Mutating an antibody Fv against a bacterial tetraphosphatase

The target is a bacterial asymmetrical bis(5'-nucleosyl)-tetraphosphatase. The site is an arginine-rich surface where a helix lies beside strands and loops.

Target sequence: MNKEFSAGAVIFKREGDKILFLVIYSKRNNIWSFPKGHLERGETEKQAALREIKEEVGLDNLQFVEGFIEKIRYDTVSKRLPFQGERIEKYVTYFLCEIKFQDIIVDGREIADYKFLPLDKAEQMIKFRNLTILLRRAYDFLQGM

Starting Fv: VH: QVQLQESGPGLVKPSETLSLTCTVSGFFISSYFWHWVRQAPGKGLEWLGVIDSRGITLYNTPFTSRLTISVDTSKNQFSLKLSSVTAADTAVYYCAREYNHVIDHWGQGTLVTVSS VL: EIVLTQSPDFQSVTPKEKVTITCRASQSVGDQLHWYQQKPDQSPKLLIKHASELVSGIPSRFSGSGSGTDFTLTINSLEAEDAATYYCQQAIYSPSTFGQGTKLEIK

This is the structural model for those sequences.
């Protein structure tokens, strides 16, 4: 089975003692999720994540949390050349990124809405199981720092 | 050959805790997702929850306050505890293995009856 | 929560007939829909994964089709041993859910 690769990030900010996670609403997929997109030729996974985060939510001043790299794999039907219409294995690498005082600007075409939510409320919004587990792993990682 | 085997008491009194263990052979428990599913007599399958290889759990909403799933990698086992049981918790309890979003192996199931 | 609705709930069938069971999801699950067979007093057994992939060791009379919200399990030329309850299932969204089941009995 052919493979496709994407990268993105779980993005959070701190408000006092609270950790708030960024969740975004994808028009194409009709789900709440995290920013991600396909790797382009010559990009590292971090470069792809940064490009997609800026494109989708307008953020460009992100601090990567050292040591958090999580990879999600699933089977799907490809929506991109060269494998469009074929079943593929999809790999998404997620980083963990902190932001400070920065406005969110959704792109309006792919991303319709966003929220910053504490863990329990973010989990209620994220229905895709692999992303729910990713969110829990991110939270646990931050608590063990 | 992969085998999953449920074990635990078949009779539990109301208000007490139902406790089951799934013993896994043929695979290391640290490599997969591990489910508990139950089936009340004459009824359909009801998903209870899952634990991943790092101990992260997800529970079905009605069970969030009563259900604990845990893993013991040294014994190649994972466990279920369901507190404050009632007669409605009488069911056959299955443990199951998941690979790549597909439950591909099931235990034989164990009947747990909740009765005074 | 994704509700999986099977049809029919029950069907009395004759050997060698073609049997069709449907599963409708309340929202799209893509191809992430799986079929299980459960014989009386036995554990569920995986038949079809990813809507249409026949599991190794399952007889070729079983087939699956569909995507998105509408799925079908087909038994071409039913055998007596196929009398069982059949469930569809998804696990891509949390919580994982099962259809209510379709019971097949032999006439």
């Amino acid at each position: 089975m052919n493979k496709e690769f994407s990268a993105g990030a779980v993005i959070f900010k701190r408000e006092g003692d609270k950790i708030l996670f960024l969740v975004i609403y994808s028009k194409r997929n009709n789900i709440w999720s995290f920013p991600k997109g396909h790797l382009e030729r010559g990009e590292t996974e971090k470069q792809a994540a940064l490009r997609e985060i800026k494109e989708e939510v307008g953020l460009d001043n992100l601090q990567f949390v050292e040591g958090f790299i999580e990879k999600i794999r699933y089977d799907t039907v490809s929506k991109r050349l060269p494998f469009q219409g074929e079943r593929i294995e999809k790999y998404v690498t997620y980083f963990l990124c902190e932001i400070k005082f920065q406005d969110i600007i959704v792109d309006g075409r792919e991303i319709a809405d966003y929220k910053f939510l504490p863990l329990d409320k973010a989990e209620q919004m994220i229905k895709f199981r692999n992303l729910t587990i990713l969110l829990r792993r991110a939270y646990d990682f931050l608590q063990g720092m | 050959q992969v085998q999953l085997q449920e074990s635990g008491p078949g009779l539990v009194k109301p208000s007490e805790t139902l406790s089951l263990t799934c013993t896994v052979s043929g695979f290391f428990i640290s490599s997969y997702f591990w489910h508990w599913v139950r089936q009340a007599p004459g009824k359909g399958l009801e998903w209870l929850g899952v634990i991943d290889s790092r101990g992260i759990t997800l529970y079905n909403t009605p069970f969030t306050s009563r259900l604990t799933i845990s893993v013991d990698t040294s014994k190649n086992q994972f466990s279920l505890k369901l507190s404050s049981v009632t007669a409605a918790d009488t069911a056959v309890y299955y443990c199951a293995r998941e690979y790549n979003h597909v439950i591909d192996h099931w235990g034989q199931g164990t009947l747990v009856t909740v009765s005074s | 929560e994704i509700v999986l609705t099977q049809s029919p709930d029950f069907q009395s069938v004759t050997p060698k007939e073609k049997v069709t069971i449907t599963c409708r999801a309340s929202q799209s699950v893509g191809d992430q829909l799986h079929w299980y067979q459960q014989k009386p007093d036995q554990s569920p057994k995986l038949l079809i994964k990813h809507a249409s992939e026949l599991v190794s060791g399952i007889p070729s009379r079983f087939s699956g089709s569909g995507s998105g919200t509408d799925f079908t399990l087909t038994i071409n030329s039913l055998e007596a041993e196929d009398a069982a309850t059949y469930y569809c299932q998804q696990a891509i969204y949390s919580p994982s859910t099962f259809g209510q089941g379709t019971k097949l009995e032999i006439k």

Nothing here is measured in a lab: every structure and effect is a computed prediction. Antibody residues carry HC or LC for heavy or light chain, numbered sequentially along each; unprefixed residues belong to the target.

Initially, HC F33, HC I56 and HC L58 gather around I133 on the helix, while HC E98 pairs with R129 and HC D52 with R137. CDR-H3, CDR-L1 and CDR-L2 reach the strands at R73, D75 and R87, and CDR-L3 follows K127 through R129. This design is the current lead until a variant improves on it.

1. What happens with HC R54H/LC I92D? Predicted affinity decreases. In CDR-H2, histidine replaces a close approach of like charges with a hydrogen bond to R137, but gives up the salt bridge to E70. In CDR-L3, aspartate keeps the backbone bond to R129 while placing a charge against the hydrophobic ring of F128. Either mutation could be responsible.

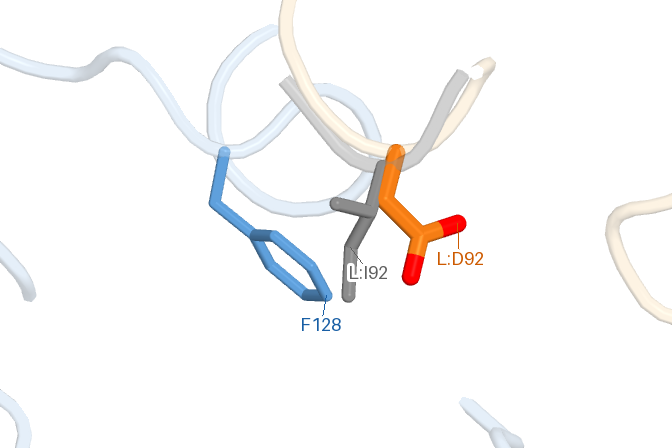
LC I92D beside F128, with the old side chain gray, the new one orange and the target blue. Only one of the repeated predictions is pictured each time, with dashes for its possible hydrogen bonds; the text follows the consensus of the predictions, so the two can differ.

2. How does HC D52W/HC H101Y/LC I92Q/LC S94E fare? The predicted effect is strongly negative. The original residues supply a salt bridge to R137, a hydrogen bond to N130 and packing against F128 and R129. The variant cannot be placed reliably on the target, so its contacts are unknown. Lost charge pairing and added bulk are plausible causes.

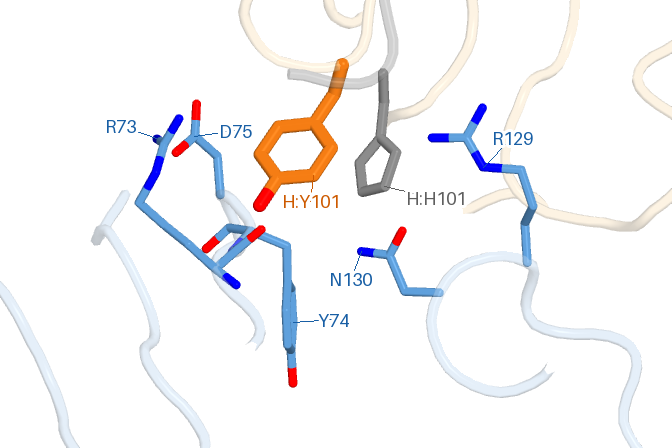
HC H101Y, overlaid on the earlier pose, with R73, Y74, D75, R129 and N130.

3. And HC D52W/HC I56V, both in CDR-H2? Predicted affinity decreases sharply, with no dependable binding arrangement. Valine shortens a side chain that rests on I133, R136 and R137, and tryptophan removes the acid paired with R137. Both variants containing HC D52W do badly, which casts suspicion on it, although neither tests it alone.

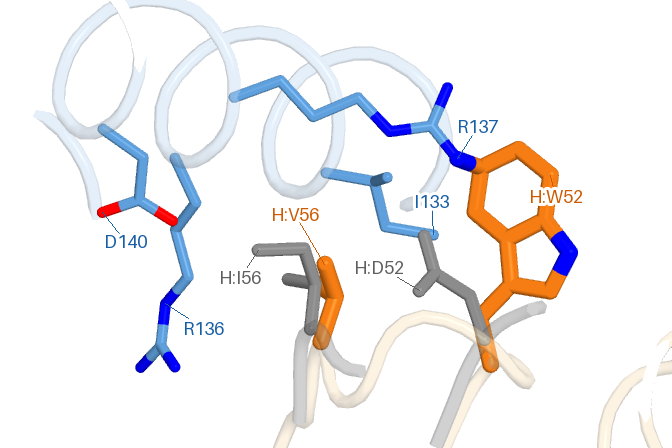
HC D52W/HC I56V with I133, R136, R137 and D140.

4. What would you expect from HC N100S/LC G30F/LC Q32E/LC A91D? Predicted affinity is about unchanged. HC S100 bonds to the backbone of D75 and touches Y74, and LC F30 reaches F128 where glycine had no steady contact. LC E32 trades a bond to the D75 backbone for a salt bridge with R87, while LC D91 pairs with R129. The added contacts do not explain the flat result, and the mutations are dropped.

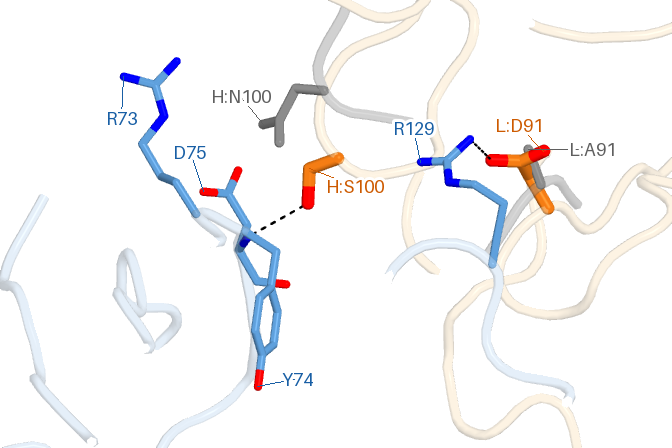
HC N100S/LC A91D with R73, Y74, D75 and R129.

5. Does LC I92L/LC S94H, in CDR-L3, make a difference? The predicted effect is neutral, so the current lead stays. Leucine covers F128 as isoleucine does, and histidine lies against R129 as serine does. The hydrogen bonds to R129 and K127 survive. They run from backbone to backbone, which may allow some freedom in the side chains.

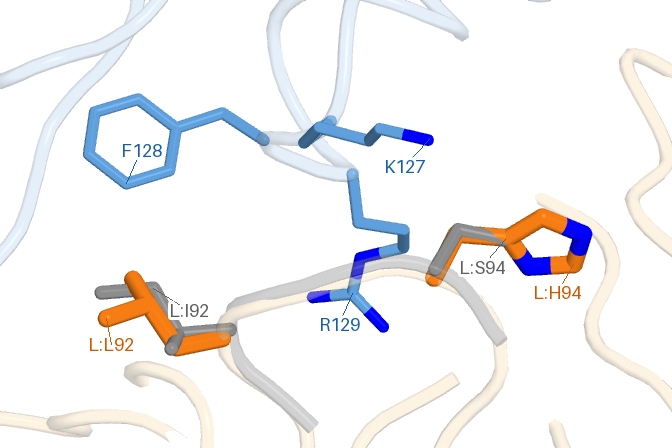
LC I92L/LC S94H alongside K127, F128 and R129.

6. Moving to CDR-H3, what does HC E98T/HC N100R do? It produces a large decrease in predicted affinity, leaving no trustworthy structure to inspect. Threonine cannot reproduce the glutamate's salt bridge to R129, and arginine replaces an asparagine bonded to D75. Both make the loop more positive, which may be unfavorable opposite so many arginines.

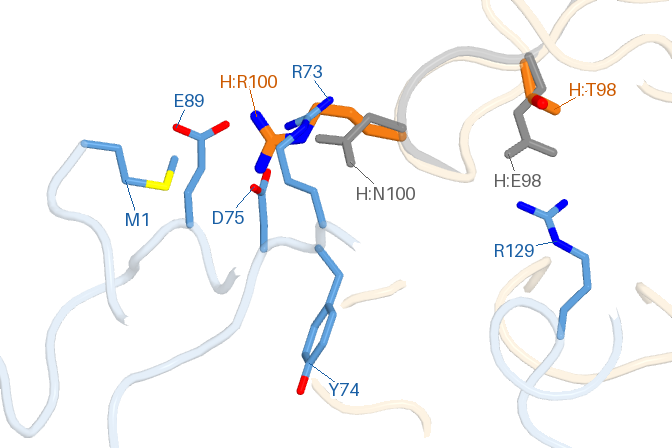
HC E98T/HC N100R, overlaid on the earlier pose, with R73, Y74, D75, E89 and R129.

7. What if the pairing is HC H35D/HC N100R instead? Predicted affinity holds roughly level, and the starting design remains the current lead. HC H35 in CDR-H1 only grazes R129, and its replacement makes no steady contact. HC R100 forms salt bridges with D75 and E89, perhaps offset by its closeness to R73. Arginine can evidently fit here, pointing to HC E98T as the likelier problem in variant 6.

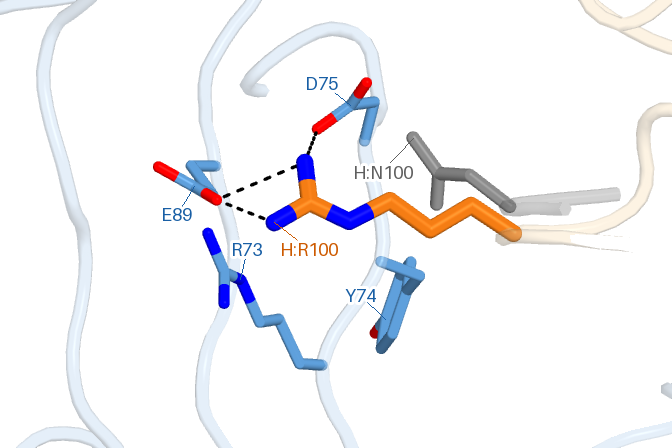
HC N100R among R73, Y74, D75 and E89.

8. Where does HC F33S/HC I56L/HC E98K/LC Y93R take us? Predicted affinity decreases steeply, and the variant's placement is uncertain. It removes aromatic rings that lie on I133 and on K127 and F128, reshapes another helix contact, and reverses the charge facing R129. Losing HC E98 again accompanies a large drop, but any of the four mutations may contribute.

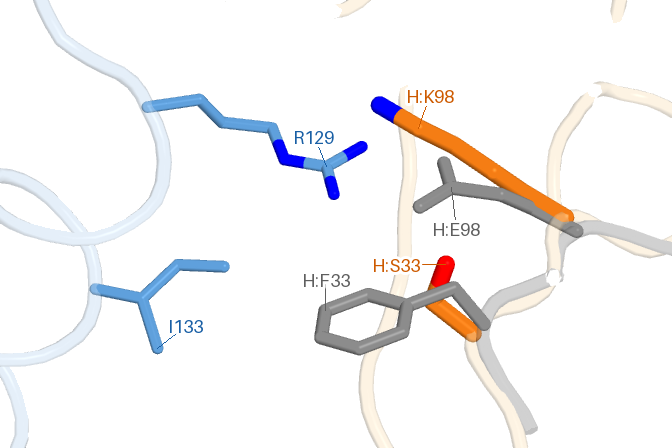
HC F33S/HC E98K, overlaid on the earlier pose, with R129 and I133.

9. What about HC H101N/LC A91L, one mutation in each CDR3? The predicted effect is positive, and this becomes the current lead. Histidine touches and bonds to N130; asparagine keeps that bond and adds others to R129 and the backbone of R73. Leucine, like alanine, only brushes R129. A compact amide may suit this polar junction of helix and strand, though its contribution is not isolated.

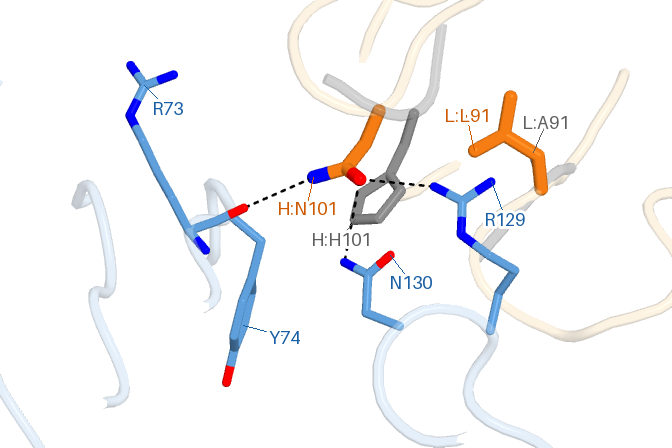
HC H101N/LC A91L with R73, Y74, R129 and N130.

10. How does the current lead respond to HC S31G/HC N100S? Predicted affinity increases, and both mutations are carried forward. HC N100 bonds to R73 in this background, whereas serine bonds to both R73 and D75, including the latter's backbone. HC Y99 also settles against R73, while LC S94 loses its backbone bond to K127. HC position 31 has no steady contact either way. Serine may fit the strand more closely, but it also appears in the neutral variant 4, so context probably matters.

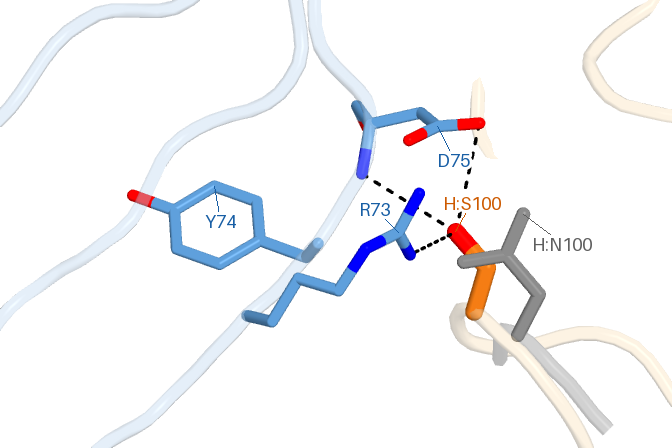
HC N100S beside R73, Y74 and D75.

11. What follows from two lysines in CDR-H3, HC S100K/HC N101K? The effect on predicted affinity is large and negative. HC K100 loses the serine's bonds to R73 and D75. HC K101 still bonds to N130 but brings positive charge close to R129, and HC Y99 and LC Q32 lose strand contacts too. Repulsion and poorly accommodated long side chains are reasonable explanations.

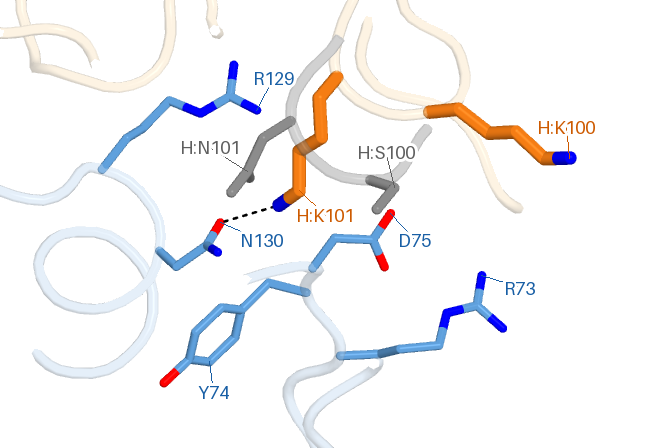
HC S100K/HC N101K with R73, Y74, D75, R129 and N130.

12. Which way does HC Y99T/LC S94V go? Predicted affinity decreases. Threonine loses the tyrosine's packing against R73, and its neighbors lose hydrogen bonds to D75 and N130. Valine stays against R129 and restores the backbone bond to K127. Since the losses cluster in CDR-H3, the threonine seems the likelier cause.

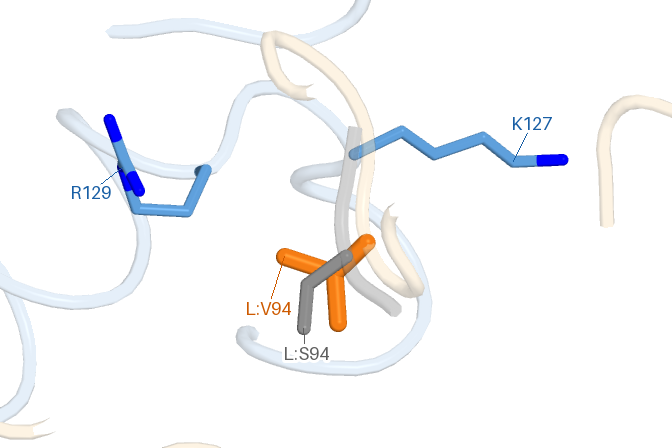
LC S94V with K127 and R129.

13. Back in CDR-L3, what comes of LC I92Q/LC S94G? Here the predicted effect is negative. Glutamine retains the isoleucine's contacts but offers F128 a more polar surface. Glycine regains the backbone bond to K127 while giving up packing on R129, and may loosen the loop. Farther away, HC F33 loses its contact with R129 and HC D52 its salt bridge to R137.

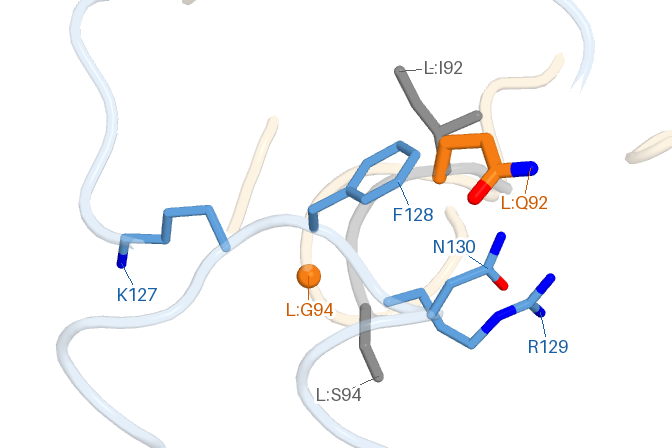
LC I92Q/LC S94G with K127, F128, R129 and N130.

14. What is your guess for HC Y99D/LC G30F/LC E53T/LC L91I? Predicted affinity increases, making this the current lead. HC D99 turns packing against R73 into a salt bridge, and LC F30 adds a ring against F128. LC positions 53 and 91 still only skim R87 and R129, respectively. HC N101 regains its bond to R129 as HC S100 releases D75. Charge pairing and aromatic packing may both help, although LC G30F is also in the neutral variant 4 and no mutation can be credited alone.

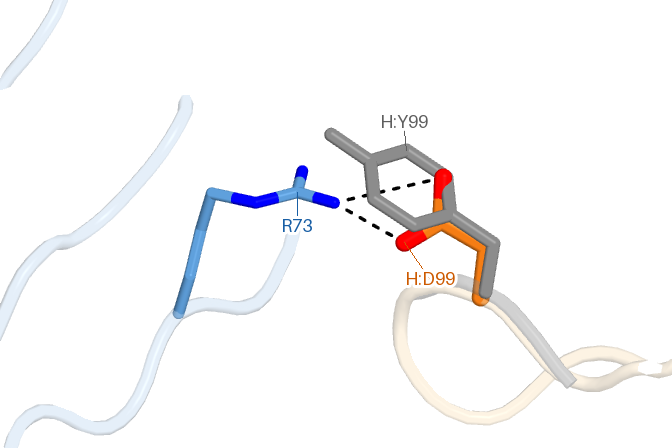
HC Y99D beside R73.

15. How does HC F33Y/HC S53G/HC L58F/LC S94T compare? Its predicted effect is negative. HC F58 spreads farther along the helix than leucine, adding T132 and R136. However, HC Y33 keeps I133 while losing R129, and LC T94 only grazes R129 where serine packed against it. HC position 53 remains without steady contact. Perhaps broader coverage of the helix cannot repay a looser fit around R129.

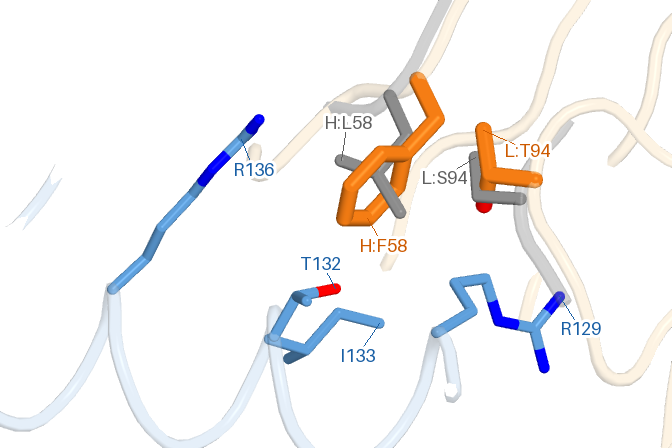
HC L58F/LC S94T with R129, T132, I133 and R136.

16. What does HC D99F/LC Y93V bring? Predicted affinity stays about the same, and the current lead is kept. Phenylalanine exchanges the salt bridge to R73 for packing, while HC S100 recovers its bonds to D75. Valine keeps F128 but no longer reaches I31 or K127, and LC I92 slips off F128. Gains and losses may cancel, with R73 apparently accepting either an acid or a ring.

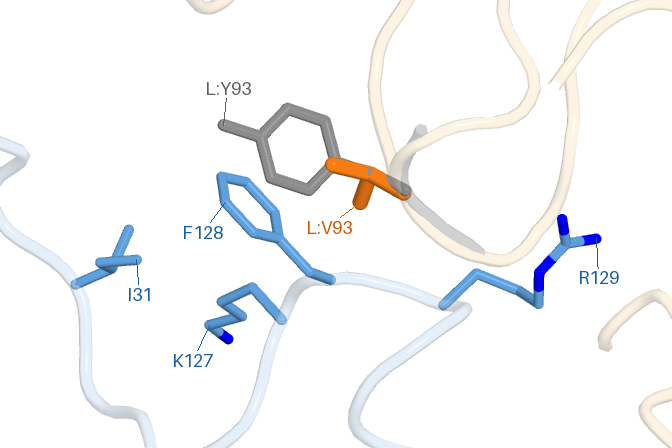
LC Y93V with I31, K127, F128 and R129.

The best design is variant 14, with a confidently modelled interface and a large increase in predicted affinity over the start. It accumulates HC S31G/HC Y99D/HC N100S/HC H101N and LC G30F/LC E53T/LC A91I.

Final Fv: VH: QVQLQESGPGLVKPSETLSLTCTVSGFFISGYFWHWVRQAPGKGLEWLGVIDSRGITLYNTPFTSRLTISVDTSKNQFSLKLSSVTAADTAVYYCAREDSNVIDHWGQGTLVTVSS VL: EIVLTQSPDFQSVTPKEKVTITCRASQSVFDQLHWYQQKPDQSPKLLIKHASTLVSGIPSRFSGSGSGTDFTLTINSLEAEDAATYYCQQIIYSPSTFGQGTKLEIK

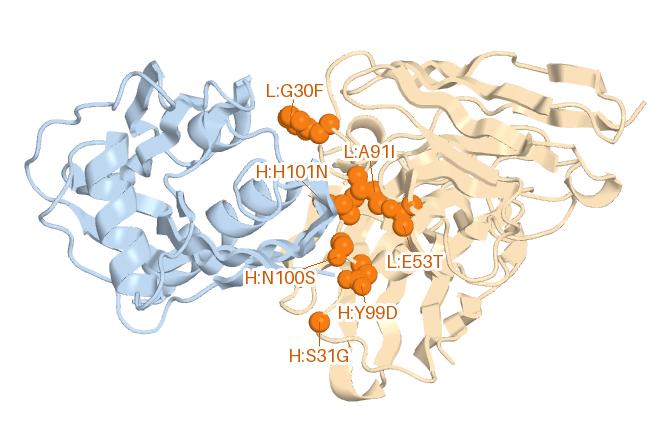
The final complex, with the target pale blue, the binder pale orange and side chains that differ from the start as orange spheres.

So what does this target want from a binder? The predictions favor acids facing its arginines: HC D52 for R137 and HC E98 for R129, with LC D31 also paired to R87. They favor keeping the hydrophobic cover that HC F33, HC I56 and HC L58 give I133, and a nonpolar surface around F128, with isoleucine or leucine at LC position 92 and, in the best design, rings at LC positions 30 and 93. In CDR-H3, they favor an acid or aromatic ring at HC position 99, followed by small hydrogen-bonding residues, HC S100 and HC N101.

Because every variant combines mutations, these preferences are inferences. With that caution, the predictions argue against replacing HC D52 or HC E98, putting polar side chains at LC position 92, or placing lysines together at HC positions 100 and 101.